# Designing an antibody Fv against a stress-response A/B barrel protein

Our target is a stress-response A/B barrel domain-containing protein from Corynebacterium.

Target sequence: MIRHVLMIRWKDSFTDDIRSKWVDGLEKLEANIPGLLKLIHGHDILKTEKSWDHVIIADFTSTEAIAVYNTHPLHEAIKPYSLPNAEEIAYVDFELP

Starting Fv, numbered sequentially along each chain: VH: QVQLVQSGAEVKKPGSSVKVSCKASGGTFSTSKLHWVRQAPGQGLEWMGEILPIYGYADYNQRFKGRVTITADESTSTAYMELSSLRSEDTAVYYCARKNPTDRRGRLAIWGQGTLVTVSS VL: DIVMTQTPLSLSVTPGQPASISCRSSQSLLASDGNNRLHWYLQKPGQSPQLLIYEASNRASGVPDRFSGSGSGTDFTLKISRVEAEDVGVYYCMQMIQNPRTFGQGTKLEIK

Modelled complex:
């Protein structure tokens, strides 16, 4: 089982309207993508100089399931809300015991 | 330390294209925005566009729409700016720039050395 | 597009005297976190631009404390408390609150 952790820093163009649409689409992924076991996400609450803005944590059955997720139509549908508005990302993928 | 090293000066004829490269070293390339800015002789700075290399997502100043293409090659940590249908007013120094890796927000803290493109008949 | 207007466009200063440069934006640069997306750059002769002040008032690393920035919303000021010979060049303000990113026209600083 593979855990994917993604952190995002947004541009100022990531408005409340765009965030709302992105969150709605993001929360539909877990039930609808083969090999995606769990997806949680949240915004940062401490907002320090070193903080990132948002985190996604997703658990997959395999690295092949990550590939399916990356190109799945539901995932593609939320990219217009996130990609134009992302300043920076960081991620890690690791095996769970 | 993070450095941006650009390709050398070019002389081009009107109607042709130019592709300027910007190679990053000493830090991550793919996961944060890289920008292109130009400066005509004796003139100010003009933002051309940006790219987030990991996704290949570019956004352009509409003044250049249809003529500018910004791309990135993650395997070589190199960004490219291609300007087509060159005109004499495209004579300028072209810069790439990005934030420091430790900066939370986008700002142009690290600049390439600039690439002079001269468009003359 | 956000129009950035600098005044003056040219400034001639006796060494040791203060200098002040104004930058006005056609729209507010104040972001939801309470910070302004307004940055100041110095381009010395023959060099790439270098970041001086970020988010209106914070000095970039290595920038002498004779440089200071102030302002909020649409009106911003860069001040040099005592101009030195190495300060010669063109000063630009830049907004990064929205695309396209835009710069002021520049203010050329010269020594008398």
């Amino acid at each position: 089982m593979i855990r994917h952790v993604l952190m995002i820093r947004w541009k100022d163009s990531f408005t409340d309207d765009i965030r709302s649409k992105w969150v709605d689409g993001l929360e539909k992924l877990e039930a609808n993508i083969p090999g995606l076991l769990k997806l949680i996400h949240g915004h940062d609450i401490l907002k320090t100089e070193k903080s990132w803005d948002h985190v996604i944590i997703a658990d997959f059955t395999s690295t092949e399931a990550i590939a399916v997720y990356n190109t799945h139509p539901l995932h593609e549908a939320i990219k217009p809300y996130s990609l134009p508005n992302a300043e920076e990302i960081a991620y890690v993928d690791f095996e769970l015991p | 330390q993070v450095q941006l090293v650009q390709s050398g000066a070019e002389v081009k004829k009107p109607g042709s294209s130019v592709k300027v490269s910007c190679k990053a070293s000493g830090g991550t390339f793919s996961t944060s925005k890289l920008h292109w800015v130009r400066q005509a002789p004796g003139q100010g700075l003009e933002w051309m566009g940006e790219i987030l290399p990991i996704y290949g997502y570019a956004d352009y100043n509409q003044r250049f729409k249809g003529r500018v293409t910004i791309t990135a090659d993650e395997s070589t940590s190199t960004a490219y700016m291609e300007l087509s249908s060159l005109r004499s007013e495209d004579t300028a120094v072209y810069y790439c720039a990005r934030k420091n890796p430790t900066d939370r927000r986008g700002r142009l803290a690290i600049w390439g050395q600039g690439t002079l493109v001269t468009v003359s008949s | 597009d956000i129009v950035m207007t600098q005044t003056p466009l040219s400034l001639s200063v006796t060494p040791g005297q203060p200098a002040s440069i104004s930058c006005r934006s056609s729209q507010s640069l104040l972001a939801s976190d309470g910070n302004n997306r307004l940055h100041w750059y110095l381009q010395k002769p023959g060099q790439s631009p270098q970041l001086l002040i970020y988010e209106a008032s914070n000095r970039a690393s290595g920038v002498p404390d004779r440089f200071s920035g102030s302002g909020s919303g649409t009106d911003f000021t860069l001040k040099i408390s005592r101009v030195e010979a190495e300060d010669v060049g063109v000063y630009y303000c830049m907004q990064m609150i929205q695309n396209p990113r835009t710069f002021g026209q520049g203010t050329k600083l010269e020594i008398k």

Every structure and outcome here is a computed prediction, not a laboratory measurement.

## Trial 1: Heavy L52V and heavy D103F

We begin with heavy L52V and D103F, which together are predicted to diminish binding sharply. In the starting design, our first parent, heavy L52 only grazes target A86 and E87, and heavy D103 grazes target R9 and E88. The mutant cannot be placed reliably on the target, so contacts cannot explain the loss.

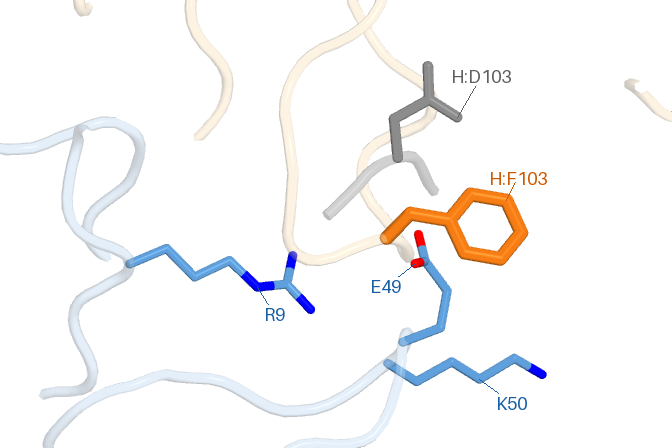
Heavy D103F near target R9, E49 and K50, with the old side chain gray, the new one orange and target residues blue. Only one of the repeated predictions is pictured each time, with dashes for its possible hydrogen bonds; the text goes by what most predictions agree on, which may be fewer bonds.

## Trial 2: Light N35K and light I97P

With light N35K and I97P, predicted affinity increases. Light N35, in CDR-L1, has no stable partner, whereas lysine forms a salt bridge with target E49. In CDR-L3, proline loosens the isoleucine's contact with target D12. Elsewhere, light R101 gains a salt bridge to target E87, and heavy K33 a hydrogen bond to the target P84 backbone. Better charge pairing plausibly helps, and this becomes the parent.

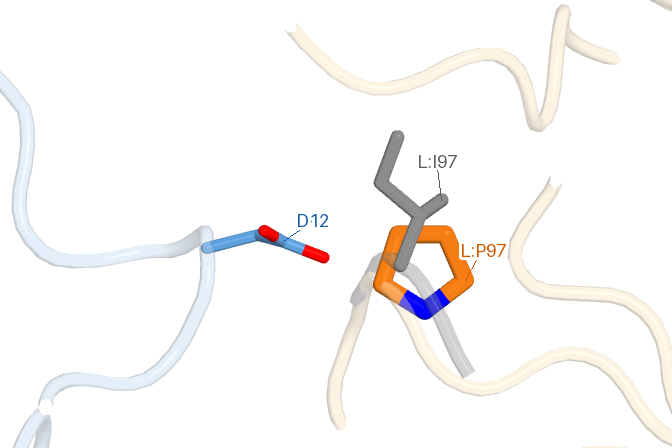
Light I97P beside target D12.

## Trial 3: Heavy T31N and light N99D

Next come heavy T31N and light N99D, and the modelled interaction gets stronger. In CDR-H1, asparagine keeps threonine's hydrogen bonds to the target I89 backbone but gives up packing against I89 and Y91. Light N99 only brushes target K11, while aspartate forms a salt bridge with it, a possible source of the gain. Heavy L52 also replaces heavy I54 against target I89. We carry both mutations forward.

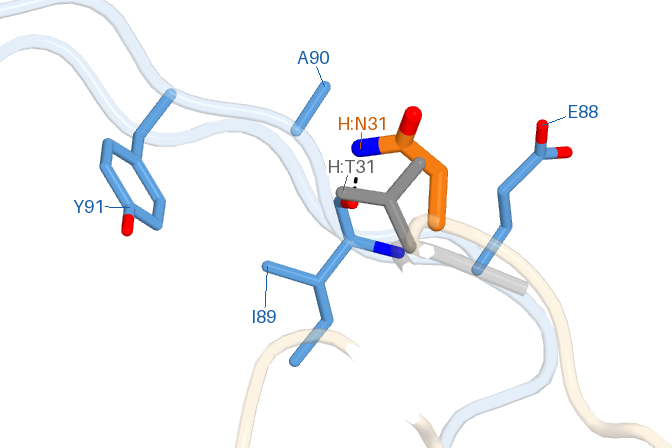
Heavy T31N with target E88, I89, A90 and Y91.

## Trial 4: Heavy S32R and heavy G106F

The design with heavy S32R and G106F is expected to be a much weaker binder. Arginine keeps serine's contact with target E88 and adds a salt bridge. In CDR-H3, phenylalanine rests against target E87, but the glycine's backbone hydrogen bond to that residue disappears. Perhaps these small positions accommodate bulk poorly, even when it brings attractive contacts. We keep the parent.

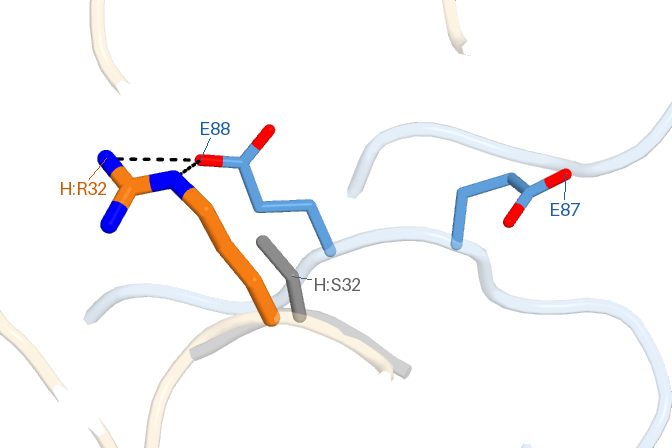
Heavy S32R beside target E87 and E88.

## Trial 5: Heavy I54L and light R101E

Now take heavy I54L with light R101E: predicted affinity decreases. Leucine, in CDR-H2, keeps the contact with target Y91 and adds I89. Glutamate removes a positive charge near target K11, but hardly engages that lysine and forfeits the arginine's salt bridge to target E87. That bridge may be worth more than the relief from repulsion. Neither mutation stays.

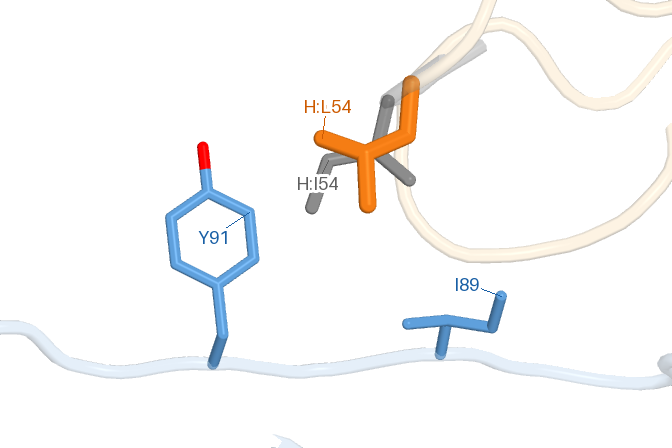
Heavy I54L with target I89 and Y91.

## Trial 6: Heavy I54W and heavy Y55M

Heavy I54W and Y55M are predicted to diminish binding. Tryptophan extends the contact from target Y91 to L6 and I89, and methionine reaches target K79 as well as L83. Heavy N31 gains packing against target I89, while heavy L52 loses it. The contacts offer no clear explanation, and they show that touching more residues need not mean a better fit. The parent stands.

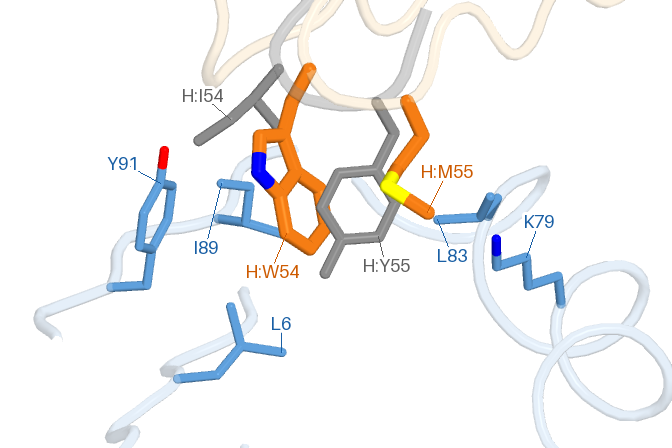
Heavy Y55M and I54W among target L6, K79, L83, I89 and Y91.

## Trial 7: Heavy K33R and heavy Y55V

Heavy K33R and Y55V are predicted to boost binding. Arginine keeps hydrogen bonds to the target backbone at L83 and A86 and lies against target K11, despite their like charges. The lysine's contacts with target P84 and E87 go, as does the bond from heavy G106 to E87.

Valine holds on to target L83 and adds I89, which heavy I54 also regains. A snugger hydrophobic fit may outweigh the lost bonds, though we cannot separate the two mutations. This is our new parent.

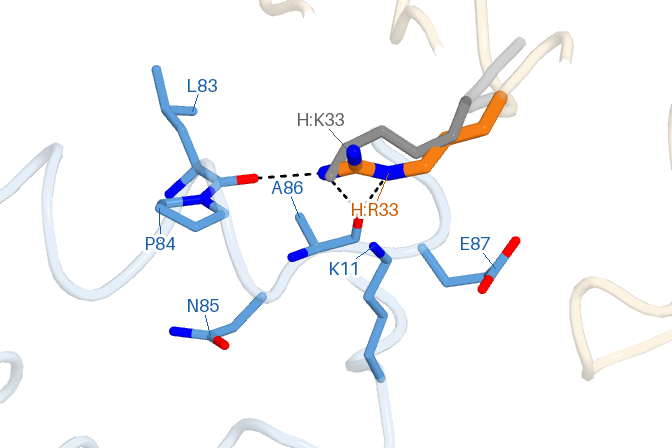
Heavy K33R with target K11 and L83 through E87.

## Trial 8: Heavy R33K and light A31S

With heavy R33K and light A31S, the modelled interaction gets weaker. Serine turns a faint contact with target D12 into a hydrogen bond. Lysine recovers target E87, but loses arginine's packing against K11 and its bond to the L83 backbone, while heavy V55 slips off target I89. This suggests that arginine suits this parent better, and we adopt neither change.

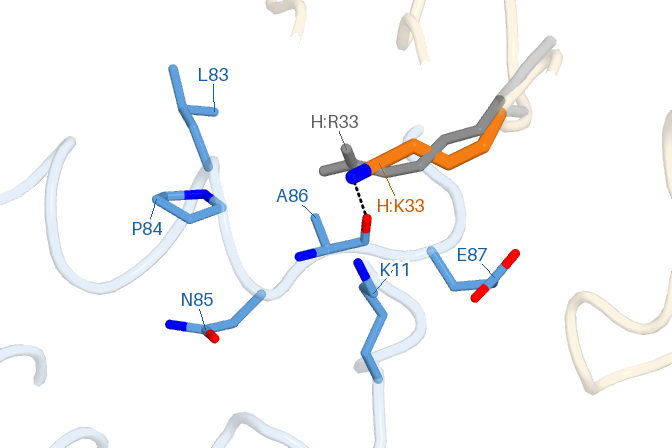
Heavy R33K with target K11 and L83 through E87.

## Trial 9: Heavy R33K and heavy R104I

Pair heavy R33K with heavy R104I, and predicted affinity decreases steeply. The contacts at heavy 33 and 55 shift as in trial 8. In CDR-H3, heavy R104 lies against target E49, hydrogen-bonds to the S51 backbone and forms a salt bridge with D53. Isoleucine trades all that for contact with target R9. The deeper loss probably reflects that missing polar network, so the parent stays.

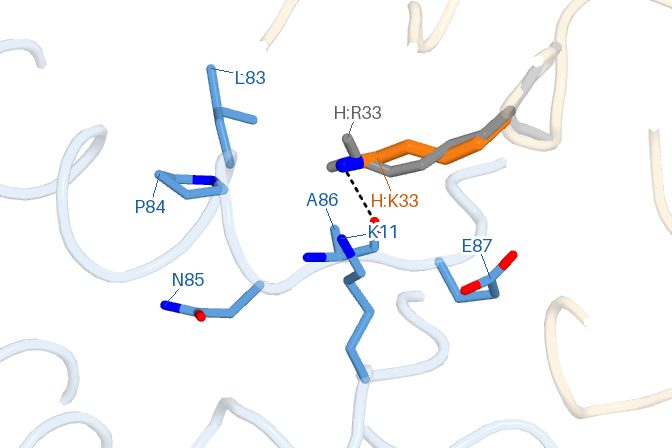
Heavy R33K near target K11, L83, A86 and E87.

## Trial 10: Heavy S32H and light R37Y

Heavy S32H and light R37Y give what is expected to be a weaker binder. Histidine adds a hydrogen bond to the existing contact with target E88. Tyrosine, in CDR-L1, still touches target D12, but being neutral it cannot keep arginine's salt bridge. The new bond may not repay the lost charge pair, and we set both mutations aside.

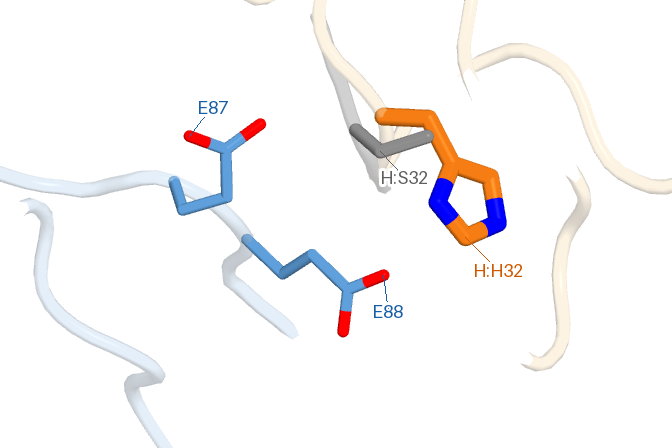
Heavy S32H beside target E87 and E88.

## Trial 11: Heavy S32N and heavy Y57L

Predicted affinity decreases with heavy S32N and Y57L. Asparagine adds a hydrogen bond to target E88, and leucine covers target L83 and P84 as tyrosine does. Farther off, heavy R104 gains a bond to the target T48 backbone, but heavy I54 and V55 both lose target I89. The cost may lie in that loosened hydrophobic patch. We stay with the parent.

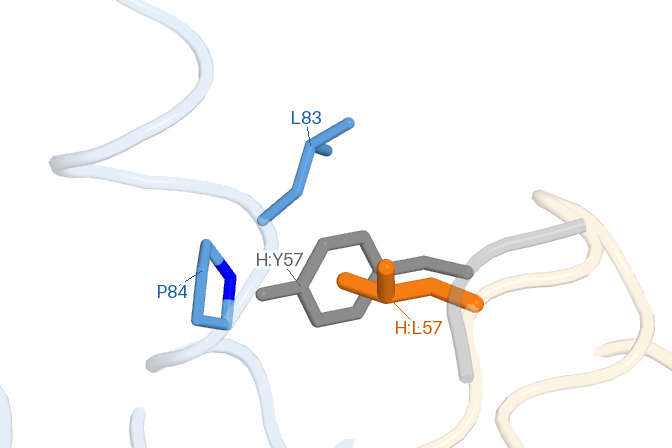
Heavy Y57L against target L83 and P84.

## Trial 12: Heavy K99R and light P97Y

When heavy K99R joins light P97Y, the modelled interaction gets weaker. In CDR-H3, arginine preserves lysine's salt bridge to target E88 but not its packing there. Tyrosine, like proline, only skims target D12. New contacts appear elsewhere, including a salt bridge from heavy D59 to target K11, so the loss is hard to explain, though the fit at E88 may matter. Neither change is kept.

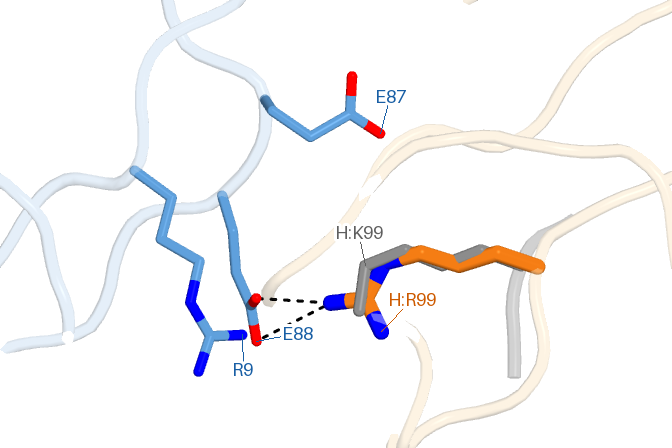
Heavy K99R with target R9, E87 and E88.

## Trial 13: Heavy R33M and heavy R104N

Heavy R33M and R104N are predicted to diminish binding greatly. Methionine contacts target E87, but its side chain cannot donate arginine's hydrogen bonds to the L83 and A86 backbone. Asparagine loses the bonds to target S51 and D53 and scarcely reaches the surface. Heavy R105 takes over the D53 salt bridge, apparently without making up the difference. The parent is unchanged.

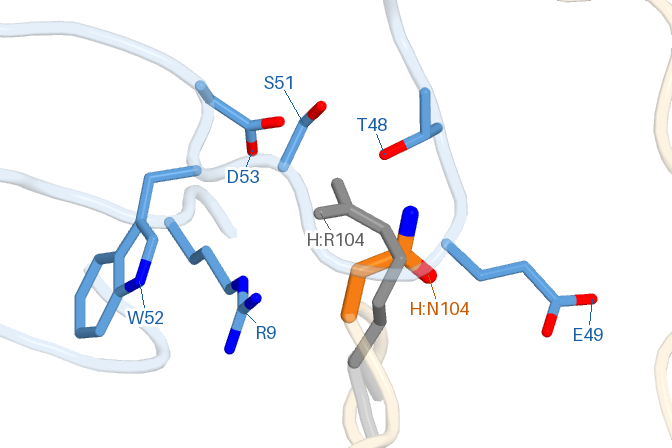
Heavy R104N with target R9, T48, E49, S51, W52 and D53.

## Trial 14: Heavy Y57E and heavy K99H

With heavy Y57E and K99H, we expect a far weaker binder. Glutamate still meets target L83 and P84, but puts a charge on a nonpolar helical patch. Histidine, shorter than lysine and mostly neutral, loses the salt bridge to target E88. Either change could be costly, despite gains such as a hydrogen bond from heavy S32 to E88. We discard both.

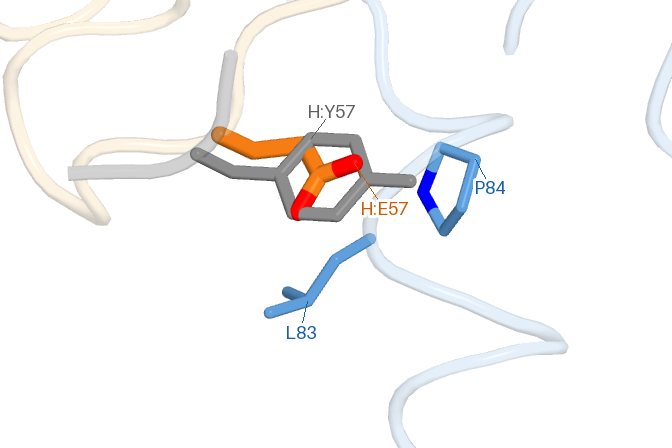
Heavy Y57E against target L83 and P84.

## Trial 15: Heavy R33Y and heavy I54V

Heavy R33Y and I54V make the modelled interaction much weaker. Tyrosine retains the bonds to the target L83 and A86 backbone and adds contact with E87, while valine still touches target I89 and Y91. However, light D99 loses its salt bridge to target K11. The ring may disturb the arrangement around that lysine, although the contacts only partly explain so large a drop. We retain the parent.

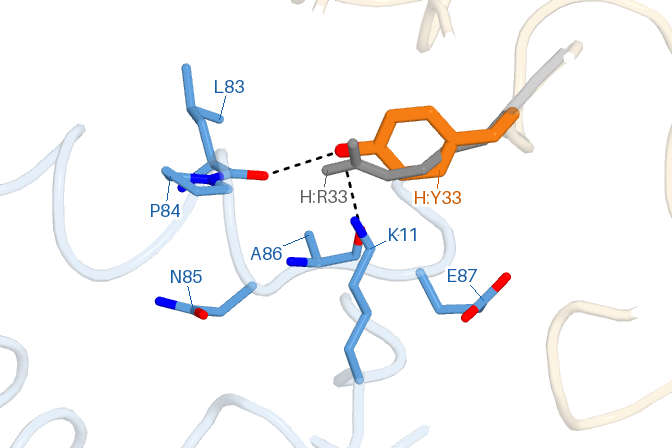
Heavy R33Y with target K11 and L83 through E87.

## Trial 16: Heavy V55F and heavy K99Q

For heavy V55F with K99Q, predicted affinity decreases sharply. Phenylalanine keeps valine's partners, target L83 and I89. Glutamine offers target E88 a hydrogen bond in place of a salt bridge. Heavy R104 now pairs with E88 and abandons target E49, S51 and D53. Removing one charge may thus pull a second residue out of place. Neither mutation goes forward.

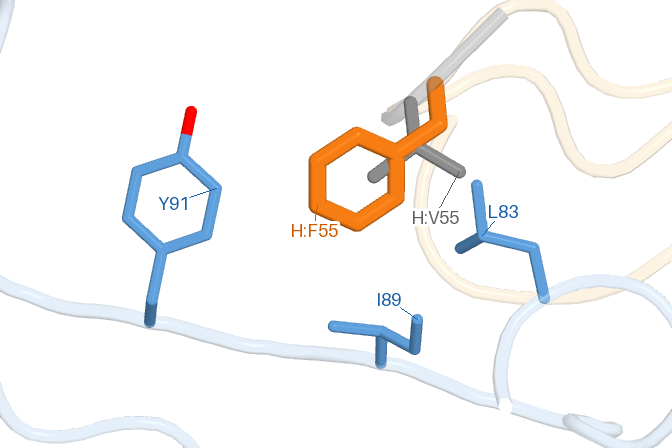
Heavy V55F with target L83, I89 and Y91.

## Trial 17: Heavy R33E and light A31S

Heavy R33E with light A31S is expected to be a much weaker binder. Serine again bonds to target D12. Glutamate forms a salt bridge with target K11, but light D99 loses its own, and arginine's bonds to the target backbone vanish. Trial 8 differs only in having lysine here and suffers less, so glutamate appears the poorer choice, perhaps because K11 already has acidic partners. The parent remains.

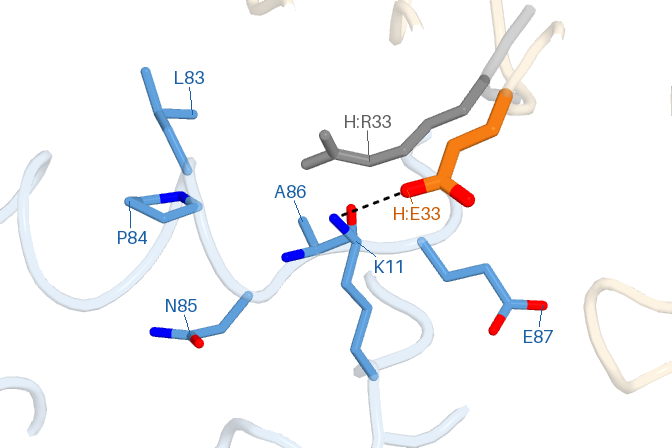
Heavy R33E with target K11 and L83 through E87.

## What this target wants from a binder

The best design comes from trial 7 and is predicted to bind far more strongly than the start. It carries heavy T31N, K33R and Y55V, with light N35K, I97P and N99D.

Final sequence: VH: QVQLVQSGAEVKKPGSSVKVSCKASGGTFSNSRLHWVRQAPGQGLEWMGEILPIVGYADYNQRFKGRVTITADESTSTAYMELSSLRSEDTAVYYCARKNPTDRRGRLAIWGQGTLVTVSS VL: DIVMTQTPLSLSVTPGQPASISCRSSQSLLASDGKNRLHWYLQKPGQSPQLLIYEASNRASGVPDRFSGSGSGTDFTLKISRVEAEDVGVYYCMQMPQDPRTFGQGTKLEIK

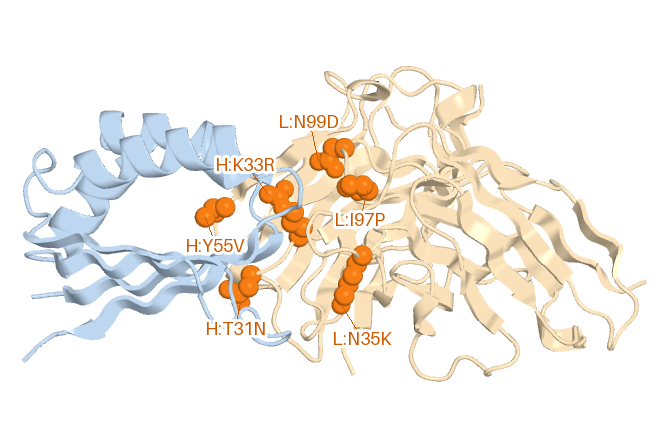
The final complex, with the target pale blue, the binder pale orange and side chains that differ from the start as orange spheres.

Because the mutations come in pairs, preferences at single positions are inferences. The predictions favor positive side chains facing the target's acids: heavy K99 at E88, heavy R104 at D53, light R37 at D12 and light R101 at E87. Target K11 takes acidic partners, heavy E50 and light D99. Light K35 is retained, but its bridge to target E49 is absent from the final interface.

The predictions also favor hydrogen bonds to the target backbone, from heavy N31 to I89 and from heavy R33 to L83 and A86. Heavy L52, I54, V55 and Y57 supply hydrophobic cover for the patch formed by target L83, P84, I89 and Y91.

They disfavor designs that enlarge heavy S32, put a charge at heavy 57, or replace heavy R33, K99 or R104. Against this target, a new contact looks like a poor trade when it costs an established salt bridge.